The nanobody in this study covers a patch of a Fusobacterium hemolysin where several strands lie beside a short stretch of helices and loop. The strands offer mostly nonpolar and aromatic side chains, along with a glutamate and a lysine, while the neighbouring stretch presents a proline, charged groups and exposed backbone.

Target sequence: MEELSRQFKAGEINENQLKEAARDIIKGYGKDIGIDFEVVYLDEETMPKDAKESTGSAYILDEKNRKVLVLIDVNKIKDTGDLFGTIAEEVSHGKDALEV

Starting nanobody (VHH): QVQLVESGGGLVQAGGSLRLSCAASGSISIIIEMGWYRQAPGKQREVVATSSINGSTYYADSVKGRFTISRDNDKNTVDLQMNNLKPEDTADYYCRAFARAGPGDYGPYWGQGTQVTVSS

Folding the sequences together gives this model.
């Protein structure tokens, strides 16, 4: 995450490249903990009100196969700290949802 | 791949009530949010009310206390009970769903709309 933040701030990668790298990190962590994360970036106009108000959301797609959808508001990309905080929160929510 | 069909619009006198209904069908993995938007002539489309899969609801300030949204997750339907209608509620009302139809297939999806006219 720190190297991605540096690269983005330096203009070495663009917003789309940052989004795809973050998706790869989330999916890599999911593989380590046995969760198949599906990551979708949405803008403010397309975000569900529920996801927008709670800074993001995680939803069970397939409990048997431990598949979880993570929605990320593209406005969180303005500050790499906001993006990484959102990732940590939504990964935690997805893990907790499966443990219920 | 998700189709939304609205019903319940029509002409009503001020102070009256209408109930709108919307049913989602097609290839549906999950519907995260369903809701109602409206567009009056010459105005931008605005959110009226939404209901999320976790039970959270949202209402525009202009309709709070008069409109009630309800959702049936088993039937994939959302209803809007509109009470104490005013002429300014006159608009085309659109059902919207944010849904996943399959891998890489995400809404929003929109219905074709139903007209509500409130006469004074």
């Amino acid at each position: 995450m720190e190297e991605l933040s540096r690269q983005f701030k330096a203009g070495e990668i663009n917003e789309n490249q940052l989004k795809e790298a973050a998706r790869d990190i989330i999916k890599g962590y999911g593989k380590d903990i046995g969760i198949d994360f599906e990551v979708v970036y949405l803008d403010e106009e397309t975000m569900p009100k529920d996801a927008k108000e709670s800074t993001g959301s995680a939803y069970i797609l397939d409990e048997k196969n431990r598949k979880v959808l993570v929605l990320i508001d593209v406005n969180k990309i303005k500050d790499t700290g906001d993006l990484f905080g959102t990732i940590a929160e939504e990964v935690s929510h997805g893990k907790d949802a499966l443990e219920v | 791949q998700v189709q939304l069909v609205e019903s319940g619009g029509g002409l009503v006198q001020a102070g009256g009530s209408l109930r709108l209904s919307c049913a989602a069908s097609g290839s549906i993995s999950i519907i995260i949010e369903m809701g109602w938007y409206r567009q009056a002539p010459g105005k931008q489309r605005e959110v009226v009310a939404t209901s999320s899969i976790n039970g959270s609801t949202y209402y525009a300030d202009s309709v709070k206390g008069r409109f009630t949204i309800s959702r049936d997750n088993d039937k994939n339907t959302v209803d809007l009970q509109m009470n104490n209608l005013k002429p300014e509620d006159t608009a085309d009302y659109y059902c919207r769903a944010f849904a996943r139809a399959g891998p890489g297939d995400y809404g929003p999806y929109w219905g074709q709309g139903t007209q509500v006219t409130v006469s004074s």

Residues are numbered sequentially along each chain, not by an antibody scheme, and belong to the binder unless marked as the target's. All structures here are predicted, and each effect comes from comparing computed interfaces, not from measurement.

At the start, Ile32 in CDR1 and Ile53 in CDR2 rest on target Tyr59, while Glu33 hydrogen-bonds to the backbone of target Lys49 and Asn54 to target Asp50. In CDR3, Arg96 bonds to target backbone, Phe98 and Tyr106 cover nonpolar surface, and Arg100 pairs with target Glu38. Each mutant is built on the best design so far and compared with it.

The first mutant combines I32L, S52G, N54D and Y106F, and its predicted affinity is lower. It has no reliable pose, so we can reason only from the old contacts. N54D puts a negative charge where Asn54 bonded to target Asp50, which could cause repulsion, and Y106F removes the hydroxyl suited to bonding with target Glu38.

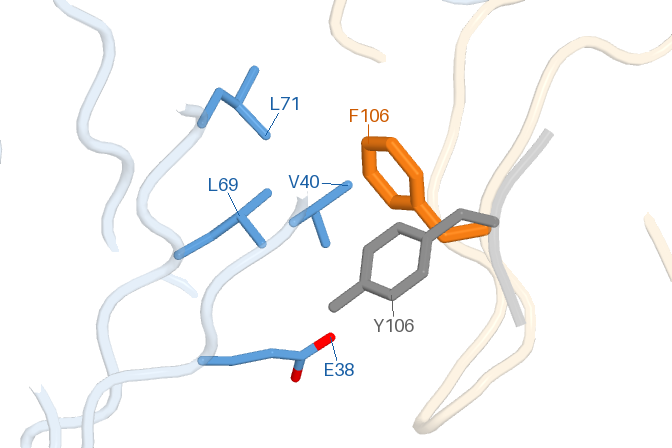
Y106F near target Glu38, Val40 and Leu69, with the old side chain gray, the new one orange and target residues blue. Each close-up shows one of several predicted models, with close polar atoms joined by dashes; the description keeps to bonds found in a majority of the models.

With I30M, E33T, F98Y and Y106V, predicted affinity is much lower, and the binder cannot be placed with confidence. Phe98 sat against target Leu42, Pro48 and Leu71, where an added hydroxyl may find no partner. Valine at 106 is probably too short to cover target Val40 and Leu69 as the tyrosine ring did.

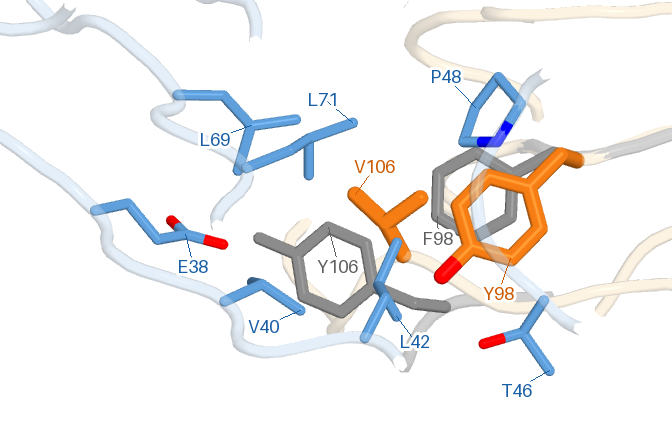
Y106V and F98Y, overlaid on the earlier pose, near target Val40, Leu42, Pro48 and Leu69.

I32Q, S56A, Y58F and P103H together also give far lower predicted affinity, with no dependable structure. Ser56 and Pro103 only grazed the target, and Y58F keeps the ring that lay against target Lys49. Suspicion therefore falls on I32Q, which brings a polar amide to the surface of target Pro48 and Tyr59.

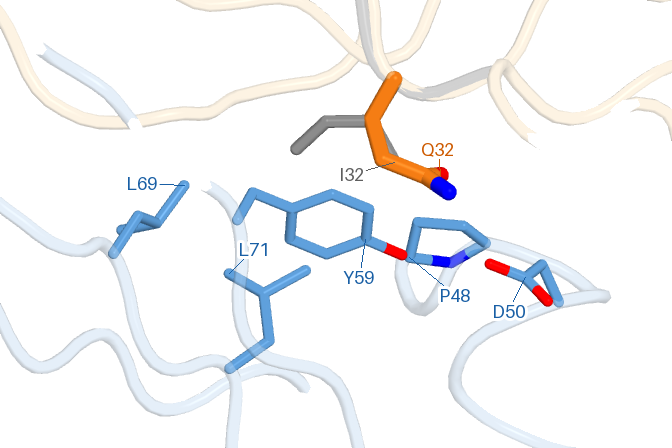
I32Q, overlaid on the earlier pose, near target Pro48 and Tyr59.

The next mutant carries S52N, S56G, Y58D and R100K, and predicted affinity is higher. Ser52 merely rested against target Asp50, whereas the longer Asn52 hydrogen-bonds to it and reaches target Tyr59. Lys100 keeps the salt bridge to target Glu38, gives up contact with target Leu61 and no longer sits close to the like charge of target Lys67. Gly56 and Asp58 make no lasting contact.

Elsewhere, Glu33, Asn54 and Arg96 gain hydrogen bonds to the backbone of target Asp50, Ile60 and Met47, respectively. The benefit may come from this overall fit, and no single substitution can claim it. All four are carried forward.

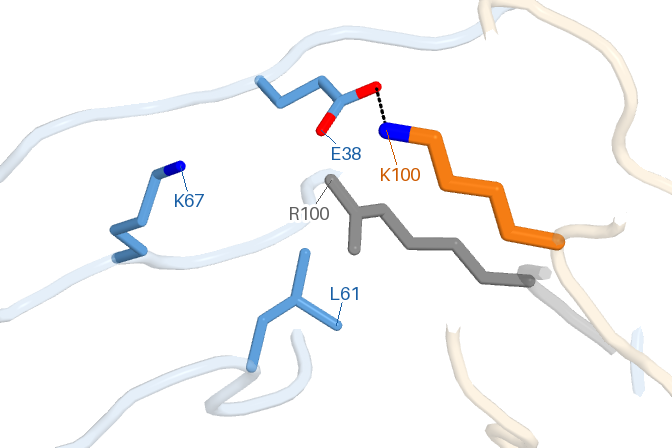
R100K beside target Glu38, Leu61 and Lys67.

Combining I30K, I32L, N54D and Y106F leaves predicted affinity far lower and the pose unresolved. Asn54 was now bonded to the backbone of target Ile60, and aspartate lacks its side-chain hydrogen-bond donor. I30K also places a charge where isoleucine touched target Leu61. The other three substitutions appeared in the first mutant too, so their effects remain entangled.

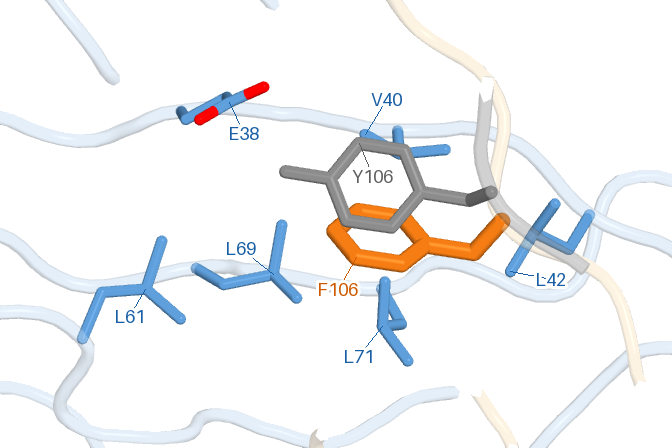
Y106F, overlaid on the earlier pose, near target Glu38, Val40 and Leu69.

S29G, K100R, G107A and P108V leave predicted affinity essentially unchanged, and are not kept. Arg100 holds the salt bridge to target Glu38 and regains target Leu61, but again approaches target Lys67, while Ile30 loses its own contact with that leucine. Val108 rests on target Thr46 as proline did. Either positive residue seems workable at 100.

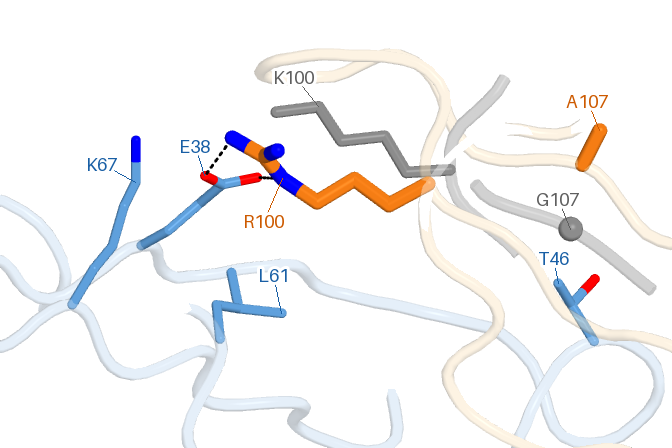
K100R and G107A with target Glu38, Thr46, Leu61 and Lys67.

For E33L, N52Y, F98Y and Y106F, predicted affinity is much lower. No trustworthy pose emerges, but the chemistry suggests several losses. Leucine cannot make the side-chain hydrogen bonds that glutamate can offer the backbone of target Lys49 and Asp50. Tyrosine at 52 is far bulkier than the asparagine that fitted between target Asp50 and Tyr59.

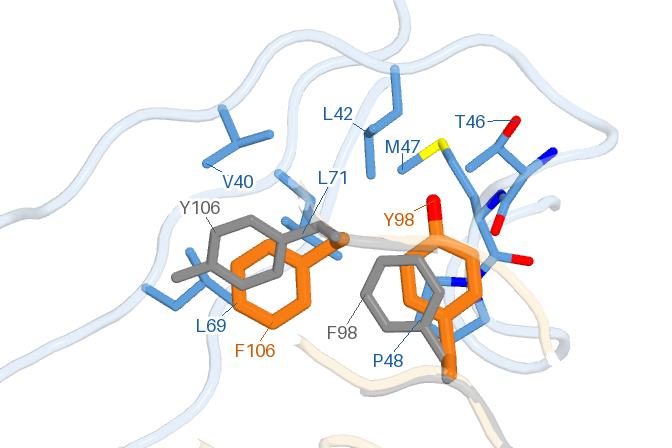
Y106F and F98Y, overlaid on the earlier pose, near target Val40, Pro48, Leu69 and Leu71.

A mutant with N54K, R96S, F98T and Y106F has far lower predicted affinity and no clear placement. Arg96 reached the backbone of target Glu45, Thr46 and Met47. Arginine suits such a site because its long side chain can donate hydrogen bonds to several carbonyls at once, which serine cannot. The interactions of Asn54, Phe98 and Tyr106 are disturbed at the same time.

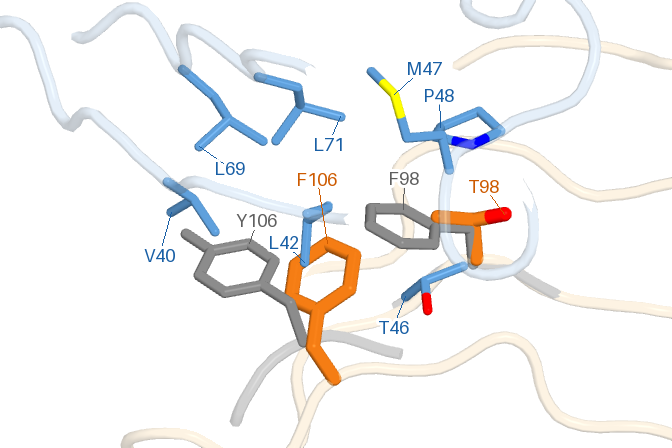
Y106F and F98T, overlaid on the earlier pose, near target Val40, Leu42, Pro48 and Leu69.

Predicted affinity stays about level with I30A, E33S, Y106Q and G107L, and the mutant is set aside. The binder adopts a different pose: Ala30 meets target Thr46, Ser33 brushes target Glu38, Gln106 has no stable partner, and Leu107 lies on target Pro48 and Tyr59. Because the interface is rearranged, this does not show that Glu33 and Tyr106 are dispensable in the previous pose.

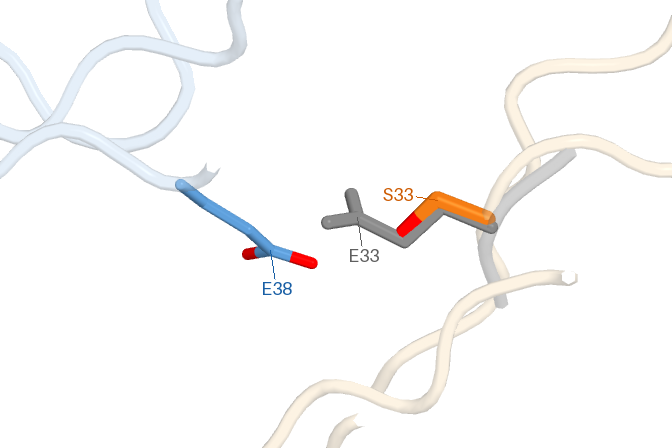
E33S near target Glu38, with the old binder overlaid on the new pose.

Pairing A99L with P103S gives higher predicted affinity. Neither CDR3 position touches the target consistently, before or after, so the contacts do not explain the gain. A larger side chain at 99 or the removal of proline's backbone constraint might help the loop settle. Both substitutions join the best design so far.

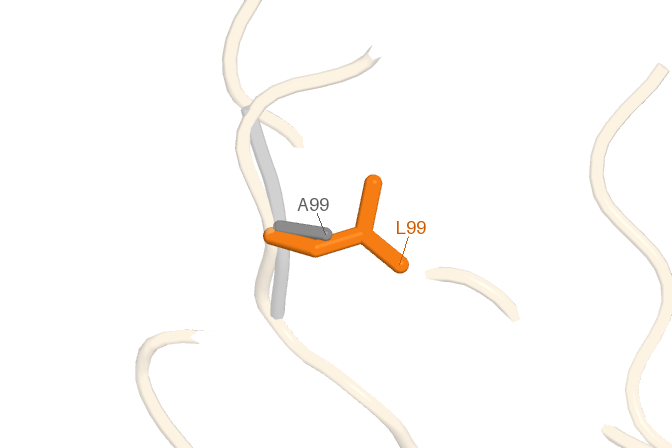
A99L, with no target residue near enough to be drawn.

With I53F and N54F, predicted affinity is far lower, and no convincing complex forms in the model. Ile53 lay against target Tyr59, and Asn54 bonded to the backbone of target Ile60. Phenylalanine cannot supply a side-chain hydrogen bond, and adjacent rings may crowd this strand.

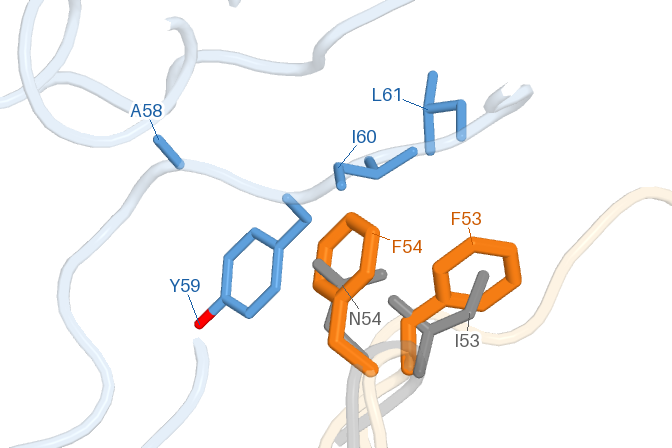
N54F and I53F, overlaid on the earlier pose, near target Tyr59 and Ile60.

E33L, N54Y, Y59L and K100Y yield much lower predicted affinity. The binder docks differently, with Leu33 on target Thr46 and Tyr54 bonded to target Ser57. Tyr100 trades the salt bridge for packing against target Glu38, Val40, Leu61 and Leu69, while binder position 59 stays out of contact. The new packing apparently does not repay the lost polar interactions.

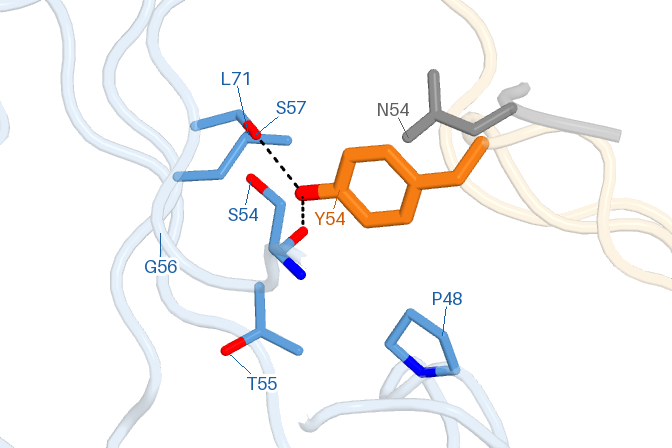
N54Y near target Thr55 and Ser57, with the old binder overlaid on the new pose.

When E33Y, R96L, F98T and K100H are introduced, predicted affinity is lower. In the different pose that results, Tyr33 bonds to target Lys67, Thr98 touches target Leu69, and His100 only skims the stretch from target Glu45 to Lys49. Leu96 has no steady partner. Losing both the arginine's backbone bonds and the lysine's salt bridge may remove what oriented CDR3.

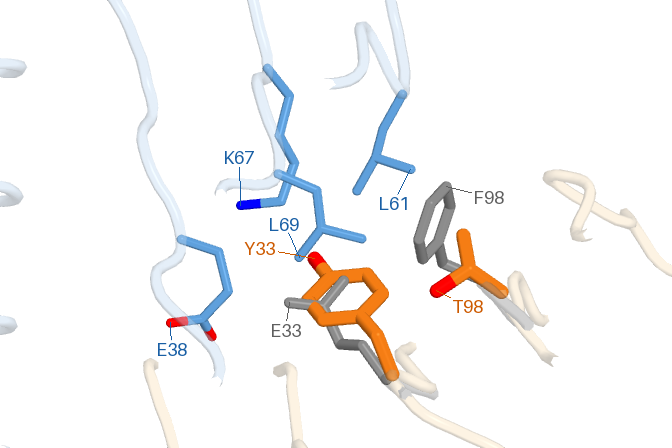
E33Y and F98T near target Glu38, Lys67 and Leu69, with the old binder overlaid on the new pose.

F98L, G102L, D105E and P108A produce higher predicted affinity. Phe98 touched target Leu42, Thr46, Met47, Pro48 and Leu71, yet Leu98 retains only the proline. Ala108 still rests on target Thr46, and positions 102 and 105 remain out of steady contact. The contacts offer no explanation for the improvement, though they show that an aromatic ring is not required at 98. All four substitutions are kept.

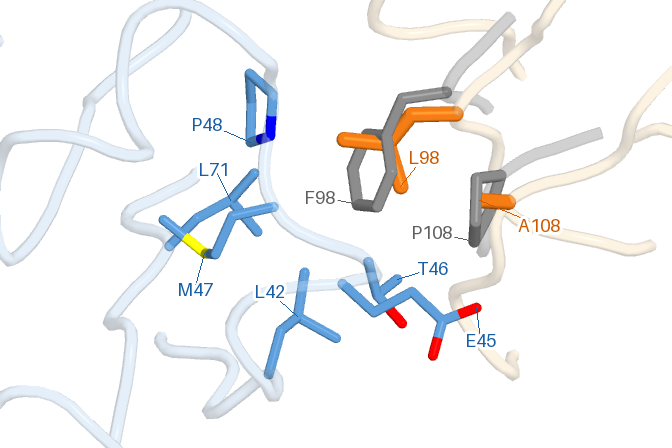
F98L and P108A with target Leu42, Thr46, Pro48 and Leu71.

The set I32E, T50I, D58G and Y106I has much lower predicted affinity and an uncertain pose. Thr50 and Asp58 made only glancing contacts, so the other positions are likelier causes. I32E puts a charge against target Tyr59 and Leu69, and Y106I stays nonpolar but cannot hydrogen-bond to target Glu38.

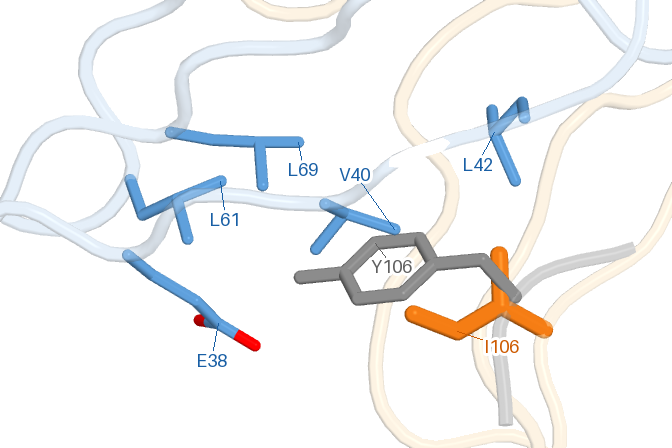
Y106I, overlaid on the earlier pose, near target Glu38, Val40 and Leu69.

Predicted affinity is far lower with N52G, I53F, N54D and E105S. The pose shifts, and although Phe53 stays on target Tyr59, Gly52 loses that contact. Asp54 gives up the bond to target Ile60 and lies near target Asp50, where like charges may repel. The effects spread: Arg96 loses its bonds to target Thr46 and Met47, and framework Tyr37 leaves target Lys49. Modest packing gains by Ile32 and Tyr106 evidently do not compensate.

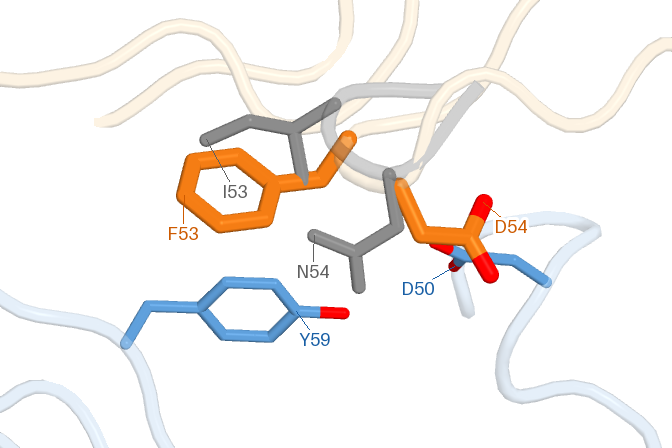
I53F and N54D near target Asp50 and Tyr59, with the old binder overlaid on the new pose.

I32F, N54F, R96Q and G107Y together make predicted affinity much lower, with no credible pose. Rings replace compact residues at 32 and 54, and another replaces the glycine beside target Thr46, so crowding is plausible. Glutamine at 96 can donate hydrogen bonds but lacks arginine's reach and charge.

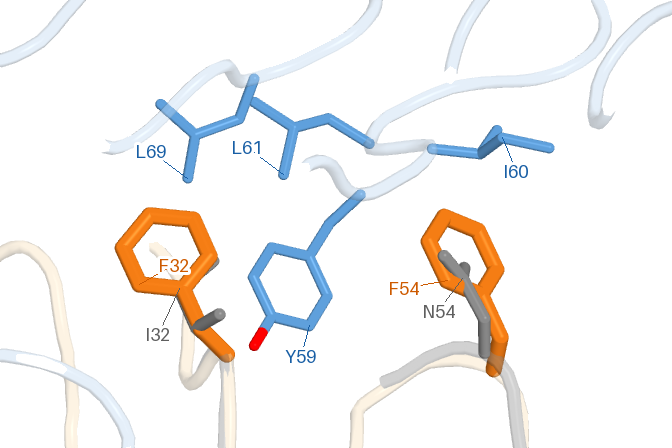
I32F and N54F, overlaid on the earlier pose, near target Tyr59, Ile60 and Leu69.

For N54Y with Y106V, predicted affinity is far lower, and the binder's position is poorly defined. The pair removes the asparagine bonded to target Ile60 and the tyrosine that both bonded to target Glu38 and covered target Val40 and Leu69. At least one of these residues appears to matter greatly in this pose.

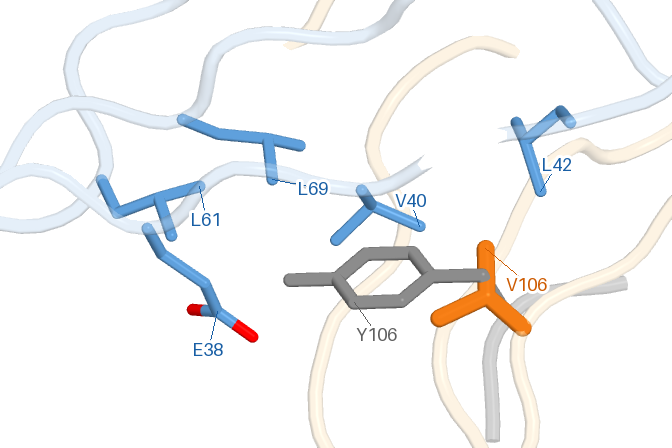
Y106V, overlaid on the earlier pose, near target Glu38, Val40 and Leu69.

The best design overall carries S52N, S56G, Y58D, F98L, A99L, R100K, G102L, P103S, D105E and P108A. Its predicted affinity is much higher than that of the starting nanobody, and its interface is modelled with confidence.

Final sequence: QVQLVESGGGLVQAGGSLRLSCAASGSISIIIEMGWYRQAPGKQREVVATSNINGGTDYADSVKGRFTISRDNDKNTVDLQMNNLKPEDTADYYCRALLKALSGEYGAYWGQGTQVTVSS

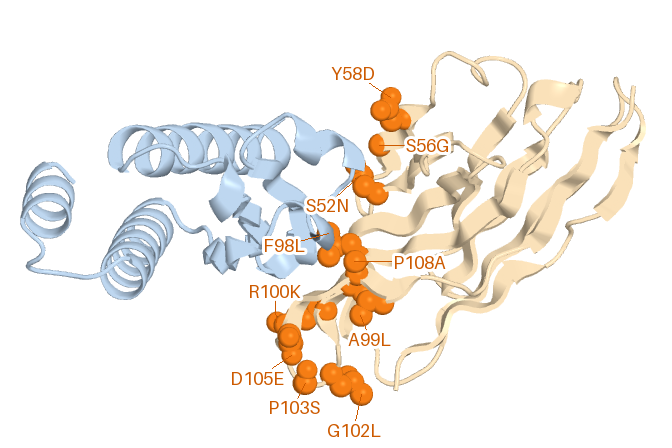
The final complex, with the target pale blue, the binder pale orange and side chains that differ from the start as orange spheres.

The predictions favor a binder that combines hydrogen bonds to the target's backbone with compact nonpolar packing, although no position was tested alone. The backbone partners are Arg96 for target Glu45 through Met47, Glu33 for target Lys49, and Asn54 for target Ile60. Target Glu38 is best met by lysine or arginine at 100 together with Tyr106, whose ring also covers target Val40 and Leu69. Isoleucines at 32 and 53, joined by Asn52, suit target Tyr59, with Ile30 on target Leu61 and Tyr37 against target Lys49. Leucine or phenylalanine at 98 serves target Pro48, and a small nonpolar residue at 108 suffices for target Thr46.

The predictions argue against charge or aromatic bulk at 54, polar or bulky residues at 32, phenylalanine at 53, shorter side chains at 96, polar ones at 98, and loss of the Tyr106 hydroxyl in this pose. They favor preserving these contacts while varying the CDR3 positions that have no steady target partner, such as 99, 102, 103 and 105.